# Fitting a nanobody to a DUF503 protein

A tyrosine projects from a helix of the target, a DUF503 domain-containing protein from Planctomycetota. Beside it run strands bearing a second tyrosine, and together they offer a binder aromatic surface bordered by polar groups.

Target sequence: MFTGSARICIHLQGVATLKEKRMIVKSVIGRLKSRFNVSAAEIDRLDNKQMAVLGIAVVSNDRTFTISQLDTILSFIYNDGRFYVGDVKKDVCAFDEF

Starting nanobody: QVQLVESGGGLVQAGGSLRLSCAASGRTSNIFNMGWFRQAPGKEREFVAVVRWKGGSTDYAHSVKGRFTISRDNAKNTVYLQMNSLKPEDTAVYYCAVTIRLGPHLYENYWGQGTQVTVSS

This is the structural model for those sequences.
């Protein structure tokens, strides 16, 4: 079993209020869950109107496919246009066989 | 590897102007965007402005809209930040940032060392 995860820092563009930030973040997470078989959430900076930290996770039986899914999801996030993607950390873990 | 070299920082009176420059060198064949961030003492780094390399569209932080203008020179892999009507709250270290597209779904971010901007009242 392979799990892939990422921590993505996004910087909001033209946002004046925390309500506006939260609407954009909810939209991004909703779009991710609609397009991909992914677990996604805001995981840090919840009260910061200028930035958010997103967490994503995927699971599969193939390391290469897991990496490809993470990269596809990240590319979708990079191309949203409502924010600047800052720091990204990725990890792919193998769990022991039964 | 990508290197970013910032210049144009300094000390300026409130209401004044500065122009920052940042040149990208190294593996820069496919720049996705370039932009500016800033960090005041004791605060997190915050977004200022970005320009997309293809098409040249721009976006700004709400706090600088109408006062700052980002521009690019694609031939020189250089981004500029024209900062007008400067305020003491604009005092920060300003960082250049670049996102390089390495493949269809592969992106990498690089940061400059920063240049100090100080706005005195």
């Amino acid at each position: 079993m392979f799990t892939g995860s990422a921590r993505i820092c996004i910087h909001l563009q033209g946002v004046a209020t925390l309500k506006e930030k939260r609407m954009i973040v909810k939209s991004v997470i909703g779009r991710l869950k609609s397009r991909f078989n992914v677990s996604a959430a805001e995981i840090d900076r919840l009260d910061n109107k200028q930035m958010a930290v997103l967490g994503i996770a995927v699971v599969s039986n193939d390391r290469t496919f897991t990496i490809s899914q993470l990269d596809t999801i990240l590319s979708f996030i990079y191309n949203d246009g409502r924010f600047y993607v800052g720091d990204v950390k990725k990890d792919v873990c193998a769990f022991d066989e039964f | 590897q990508v290197q970013l070299v910032e210049s144009g920082g300094g000390l300026v009176q409130a209401g004044g102007s500065l122009r920052l420059s940042c040149a990208a060198s190294g593996r820069t064949s496919n720049i996705f965007n370039m932009g500016w961030f800033r960090q005041a003492p004791g605060k997190e780094r915050e977004f200022v402005a970005v320009v997309r390399w293809k098409g040249g569209s721009t976006d700004y932080a709400h706090s600088v809209k109408g006062r700052f203008t980002i521009s690019r020179d694609n031939a020189k892999n250089t981004v500029y930040l024209q900062m007008n009507s400067l305020k003491p709250e604009d005092t920060a270290v300003y960082y250049c940032a670049v996102t390089i597209r390495l493949g269809p779904h592969l992106y990498e971010n690089y940061w400059g060392q920063g240049t100090q901007v100080t706005v005195s009242s």

The structures and binding outcomes below are computer predictions, with nothing measured. Residues are numbered sequentially along each chain, without an antibody scheme.

At the start, the nanobody's CDR3 loop lay along the target helix carrying D71, T72, S75, Y78 and N79, and reached the strand at V85 and G86. Its framework and CDR2 covered target H11, Q13 and Y84. Each step made replacements in the nanobody and was compared with the parent sequence, the best design up to that point.

## Step 1

H105→F/N109→D changed two CDR3 residues. H105 had rested against target D71, T72 and S75, hydrogen bonding to S75, while N109 had bonded to target Y78 and the backbone of V85 and G86.

The calculation strongly disfavored the pair and gave no reliable binding pose. Phenylalanine and aspartate both lack side-chain hydrogen bond donors, so either could have broken a polar attachment.

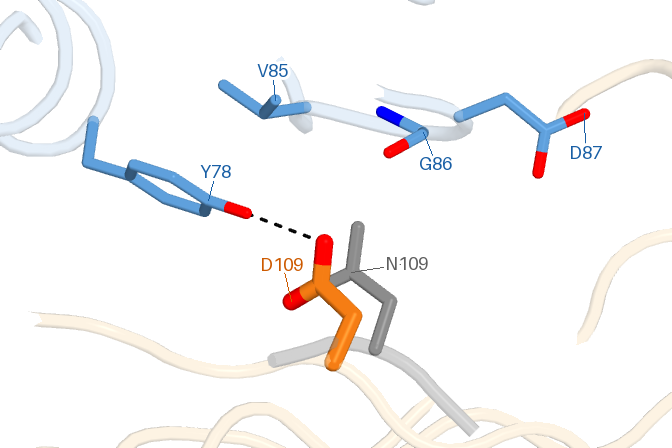
N109→D near target Y78, V85, G86 and D87, with the old side chain gray, the new one orange and the target blue. Throughout, dashed lines are the polar contacts of just the one model drawn; the discussion ignores those that don't recur across predictions.

## Step 2

Next came Y107→L/N109→Y. Y107, also in CDR3, had lain against target S75 and Y78 and hydrogen bonded to N79, while N109 linked the target's helix and strand.

Predicted affinity was far lower, and the nanobody's placement became uncertain. Leucine offers no flat ring to Y78, and tyrosine may be too bulky for the space asparagine occupied.

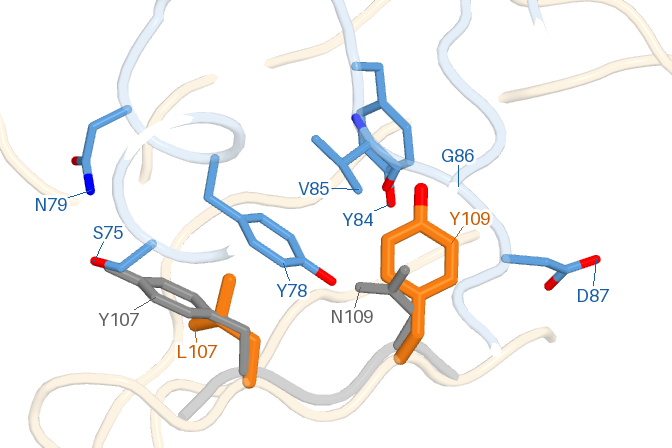
Y107→L/N109→Y overlaid on the parent pose, near target S75, Y78, N79 and Y84.

## Step 3

H105→A/L106→N replaced the histidine at target D71, T72 and S75, and its neighbor, which only grazed D71.

This was predicted to destabilize the complex severely, leaving no dependable pose. Alanine cannot hydrogen bond to S75 through its side chain, a plausible cause, although L106→N may have contributed.

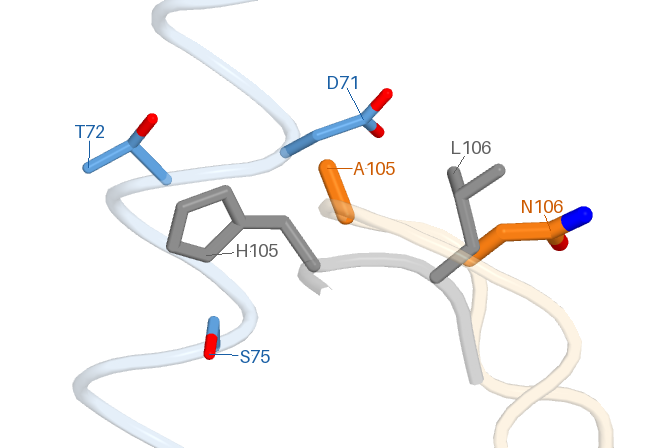
H105→A/L106→N overlaid on the parent pose, beside target D71, T72 and S75.

## Step 4

In V98→P/Y107→T, a CDR3 valine that brushed target Y84 changed along with the tyrosine against target S75, Y78 and N79.

The variant was heavily disfavored by the calculation, with no convincing arrangement of the chains. Threonine would cover much less of the helix, and proline could distort the base of CDR3.

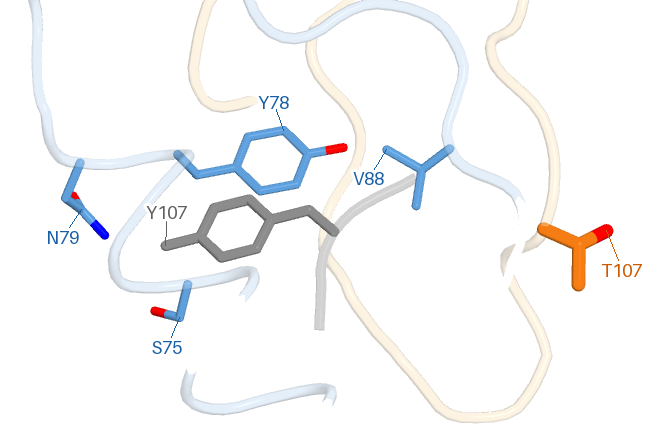
Y107→T overlaid on the parent pose, near target S75, Y78 and N79.

## Step 5

V50→S/A97→Y involved residues near target Y84. V50 in CDR2 had packed against it, while A97 at the base of CDR3 had hardly reached it.

Predicted affinity fell sharply, and no clear pose emerged. Serine removes nonpolar surface from beside the ring, while a tyrosine at 97 might crowd the interface or the nanobody itself.

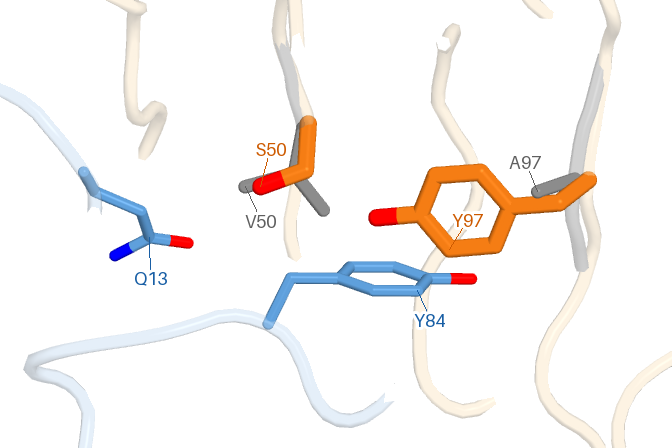
V50→S/A97→Y overlaid on the parent pose, beside target Q13 and Y84.

## Step 6

N33→K/Y107→L paired a CDR1 residue in slight contact with target Y84 and the CDR3 ring against target S75 and Y78.

The replacements were predicted to destabilize the complex greatly, and its geometry was unresolved. Both variants with leucine at 107 had now fared this way, suggesting that hydrophobicity alone was insufficient, though each carried another change.

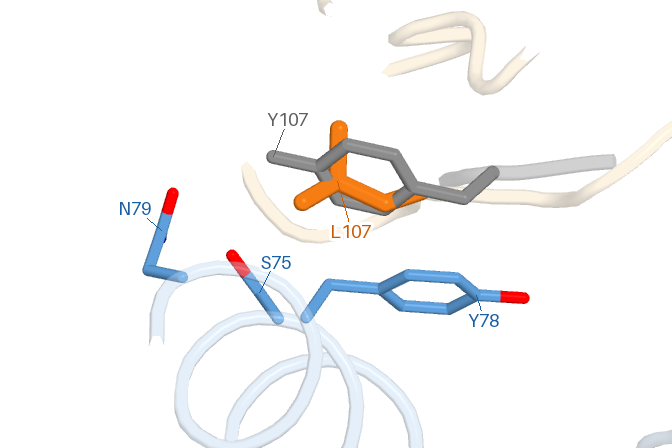
Y107→L beside target S75, Y78 and N79.

## Step 7

P104→I/L106→V altered two peripheral CDR3 residues. P104 had just brushed target S75, and L106 had done the same to target D71.

The calculation favored this variant, and it became the parent sequence. I104 and V106 still made only glancing contact, but the nanobody's N33 now packed against target Y84. The local contacts do not explain the gain; the two β-branched residues may have shifted how the loop sat.

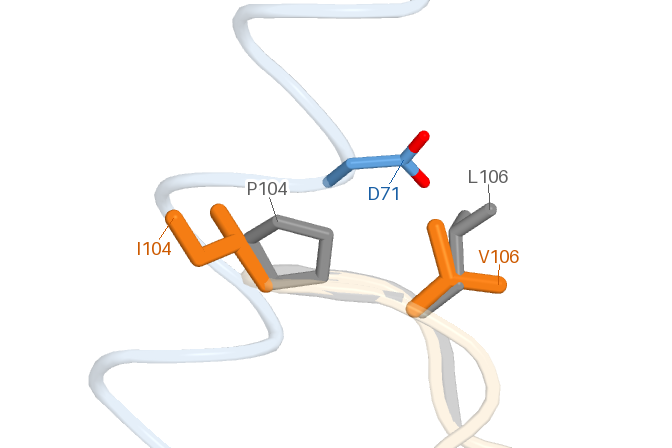
P104→I/L106→V, with target D71.

## Step 8

L102→R/H105→N followed, both in CDR3. L102 had no persistent contact with the target, whereas H105 lay against target D71, T72 and S75 and bonded to S75.

Predicted affinity was higher, and both replacements were carried forward. N105 kept the histidine's contacts and added a hydrogen bond to target T72. A compact amide, able to donate and accept, seems well matched to these neighboring hydroxyls. R102 found no lasting partner, but an indirect contribution cannot be excluded.

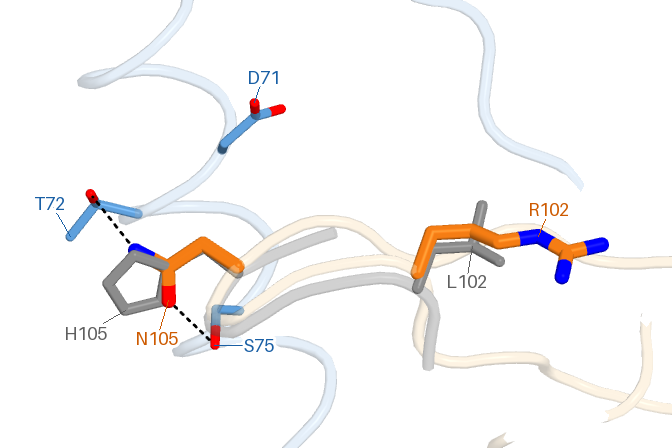
L102→R/H105→N, with target D71, T72 and S75.

## Step 9

K54→E/N109→E introduced two acids. K54 in CDR2 had no regular target partner, while N109 lay against target Y78 and bonded to it and to the G86 backbone.

The pair was strongly disfavored by the calculation, which could not place the nanobody with confidence. Glutamate is longer than asparagine, cannot donate a hydrogen bond, and might be repelled by nearby target D87.

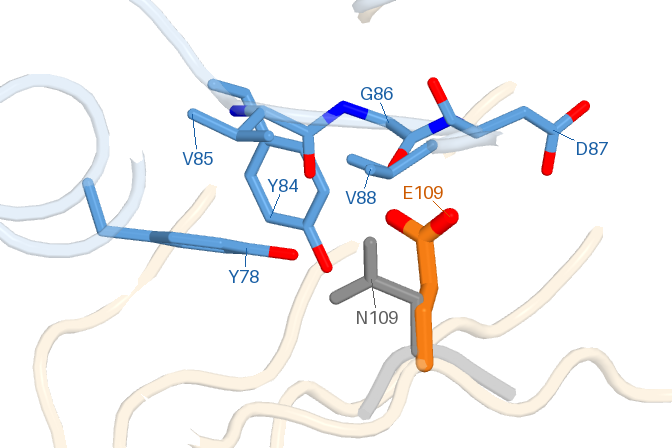
N109→E overlaid on the parent pose, near target Y78, V85, G86 and D87.

## Step 10

F32→Y/N33→W enlarged adjacent CDR1 residues. F32 had packed against target Y78, and N33 against target Y84.

Predicted affinity was much lower. Y32 hydrogen bonded to target N79 in place of the Y78 packing, W33 stayed against Y84, and the nanobody's N109 regained its bond to the target V85 backbone. However, framework F47 lost contact with Y84. The added hydrogen bonds apparently did not repay the disturbed aromatic packing.

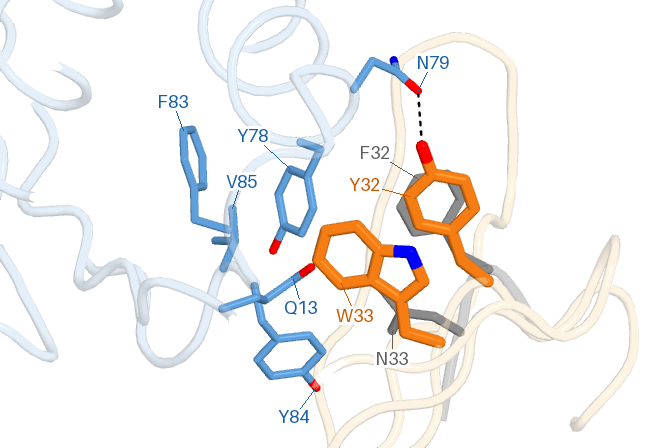
F32→Y/N33→W among target Q13, Y78, N79 and Y84.

## Step 11

F32→V/N109→S shrank two residues that touched target Y78, the second also bonding to the target G86 backbone.

A large destabilization was predicted, with no trustworthy pose. Valine would cover less of Y78, and serine is probably too short to bridge the helix and strand.

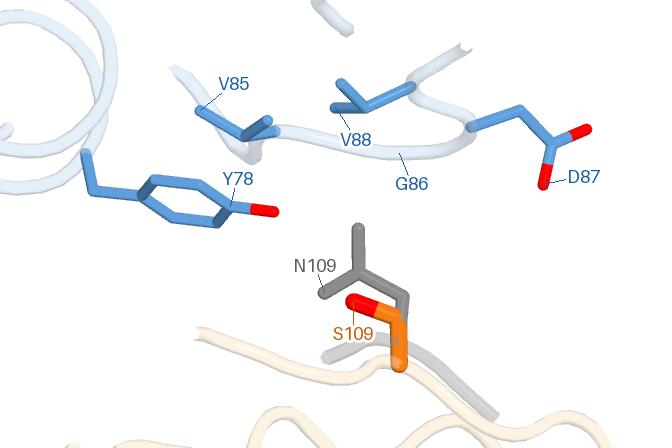
N109→S overlaid on the parent pose, near target Y78, V85, G86 and D87.

## Step 12

D59→N/N105→E removed an acid from CDR2 and added one to CDR3. D59 had rested on target Q13, and N105 had bonded to target T72 and S75.

The calculation disfavored the variant. N59 kept the Q13 contact, and E105 retained its packing and the T72 bond, but the S75 bond disappeared, as did the nanobody's F32 contact with target Y78. A negative charge beside target D71 may also have been costly.

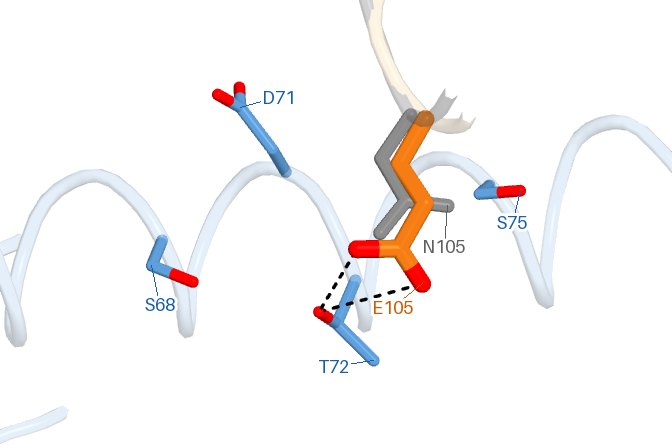
N105→E beside target S68, D71, T72 and S75.

## Step 13

N105→A/Y107→R changed the residue bonded to target T72 and S75 and the one against target S75, Y78 and N79.

Predicted affinity dropped steeply, and the pose was ill defined. Alanine gives up the side-chain hydrogen bonds, while flexible, charged arginine is probably a poor substitute for the ring.

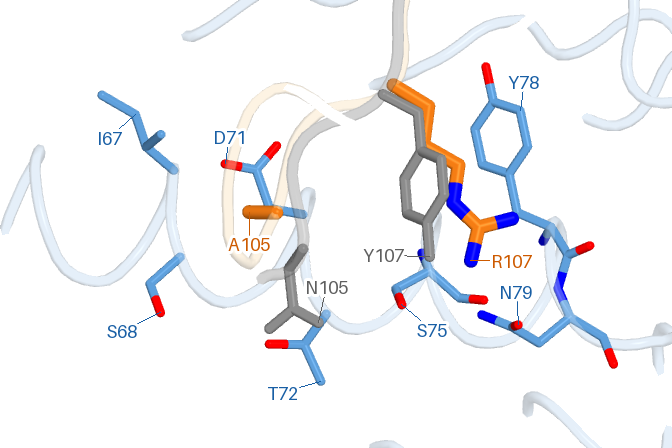
N105→A/Y107→R overlaid on the parent pose, along target D71, T72, S75, Y78 and N79.

## Step 14

I104→L/Y107→T combined an isomer swap at a residue skimming target S75 with a change to the tyrosine against target S75 and Y78.

This was predicted to destabilize the complex substantially, and no credible pose remained. As in step 4, threonine supplied a hydroxyl but no ring, making it the likelier cause.

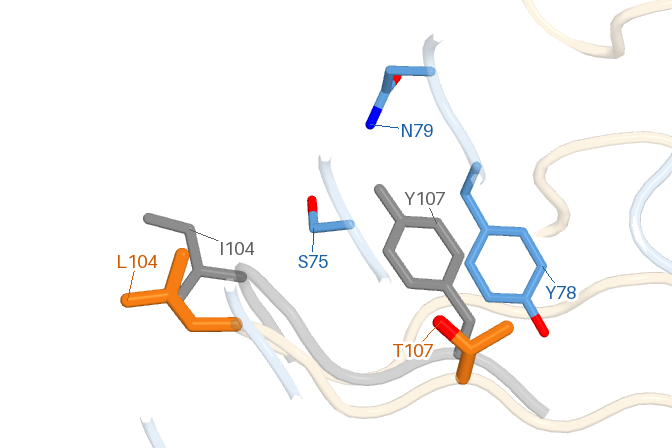
I104→L/Y107→T overlaid on the parent pose, near target S75, Y78 and N79.

## Step 15

D59→Y/Y107→F replaced the aspartate on target Q13 and removed the hydroxyl through which Y107 had bonded to target N79.

The calculation came out strongly against the pair. F107 still packed on S75 and Y78, without the N79 bond. Y59 touched Q13 and bonded to the target G81 backbone, but framework F47 lost Q13, and framework Y60 lost its backbone-to-backbone bond with target G14. The larger residue at 59 may have pried this edge open.

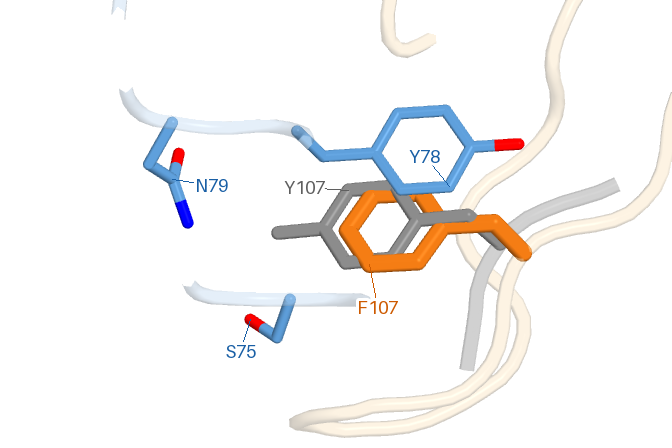
Y107→F beside target S75, Y78 and N79.

## Step 16

T99→I/Y107→F changed a CDR3 threonine that touched target Y78, along with the tyrosine against target S75, Y78 and N79.

The pair was predicted to stabilize the complex and entered the parent sequence. I99 reached both target Y78 and Y84, plausibly filling the space between them with nonpolar surface. F107 kept its packing, and the nanobody's N109 recovered the bond to the target V85 backbone. The N79 bond thus appeared dispensable, pointing to D59→Y as the likelier problem in step 15.

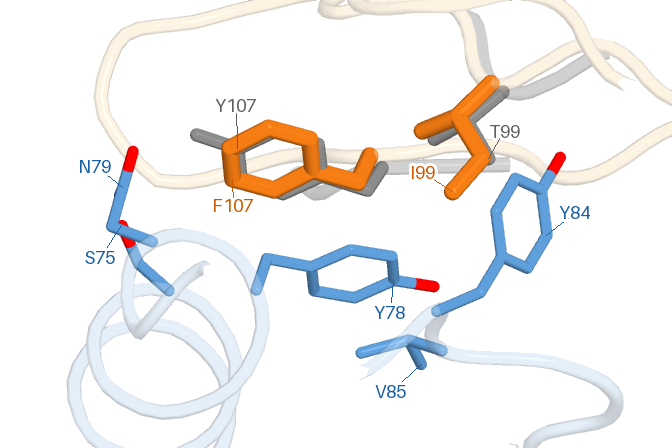
T99→I/Y107→F among target S75, Y78, N79, Y84 and V85.

## Step 17

F107→R/N109→G replaced the ring against target S75 and Y78, and the amide bonded to target Y78 and the V85 and G86 backbone.

Predicted affinity was far lower, with no settled pose. Arginine again displaced an aromatic residue, and glycine left no side chain to link helix and strand.

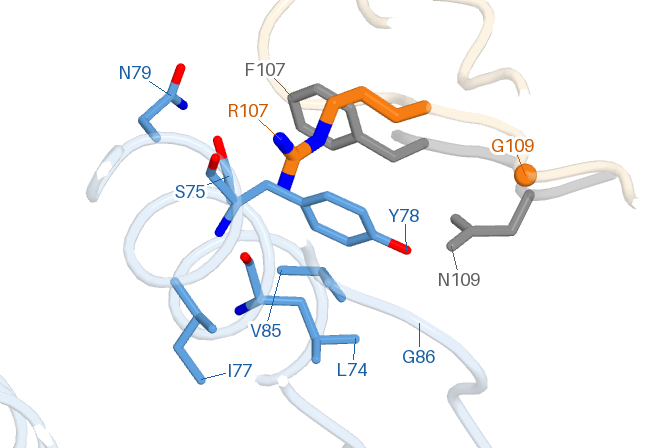
F107→R/N109→G overlaid on the parent pose, near target S75, Y78, V85 and G86.

## Step 18

R52→S/N109→S shortened two polar residues. R52 in CDR2 had hydrogen bonded to the target G81 backbone, and N109 to target Y78, V85 and G86.

The variant was strongly disfavored by the calculation, and its binding mode was uncertain. Serine probably lacked the reach for either role.

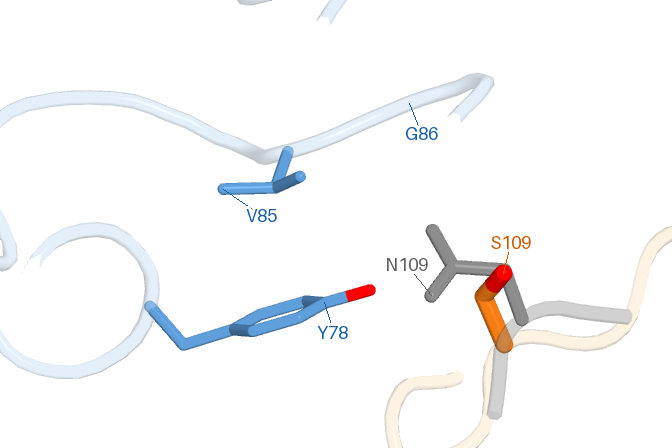
N109→S beside target Y78, V85 and G86.

## The resulting design

The best design was the one from step 16, carrying T99→I/L102→R/P104→I/H105→N/L106→V/Y107→F, all in CDR3. Its predicted affinity was far higher than that of the starting nanobody, and its interface was modelled with confidence.

Final nanobody: QVQLVESGGGLVQAGGSLRLSCAASGRTSNIFNMGWFRQAPGKEREFVAVVRWKGGSTDYAHSVKGRFTISRDNAKNTVYLQMNSLKPEDTAVYYCAVIIRRGINVFENYWGQGTQVTVSS

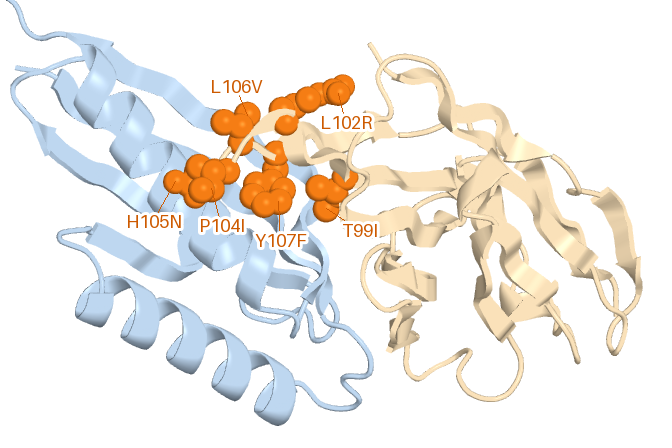
The final complex, with the target pale blue, the nanobody pale orange and the side chains that differ from the start as orange spheres.

## What this target wants

The predictions favored nonpolar cover for target Y78 and Y84. Nanobody F32 and F107 packed on the first, F37, F47 and V50 on the second, and I99 touched both. Position 107 appeared to need an aromatic ring, with the hydroxyl optional.

They also favored compact amides in the nanobody at 105, facing target T72 and S75, and at 109, joining target Y78 to the V85 and G86 backbone. Every variant that replaced N109 lost its predicted pose. Around the rim, nanobody E44 formed a salt bridge with target R45, while R52, Y60 and W111 hydrogen bonded to target G81, G14 and D87, respectively.

The calculation argued against nonaromatic residues at 107, nonpolar or acidic ones at 105, and added bulk at 32, 33 or 59. Because replacements always came in pairs, these preferences remain inferences, firmest at 105, 107 and 109, where the patterns recurred.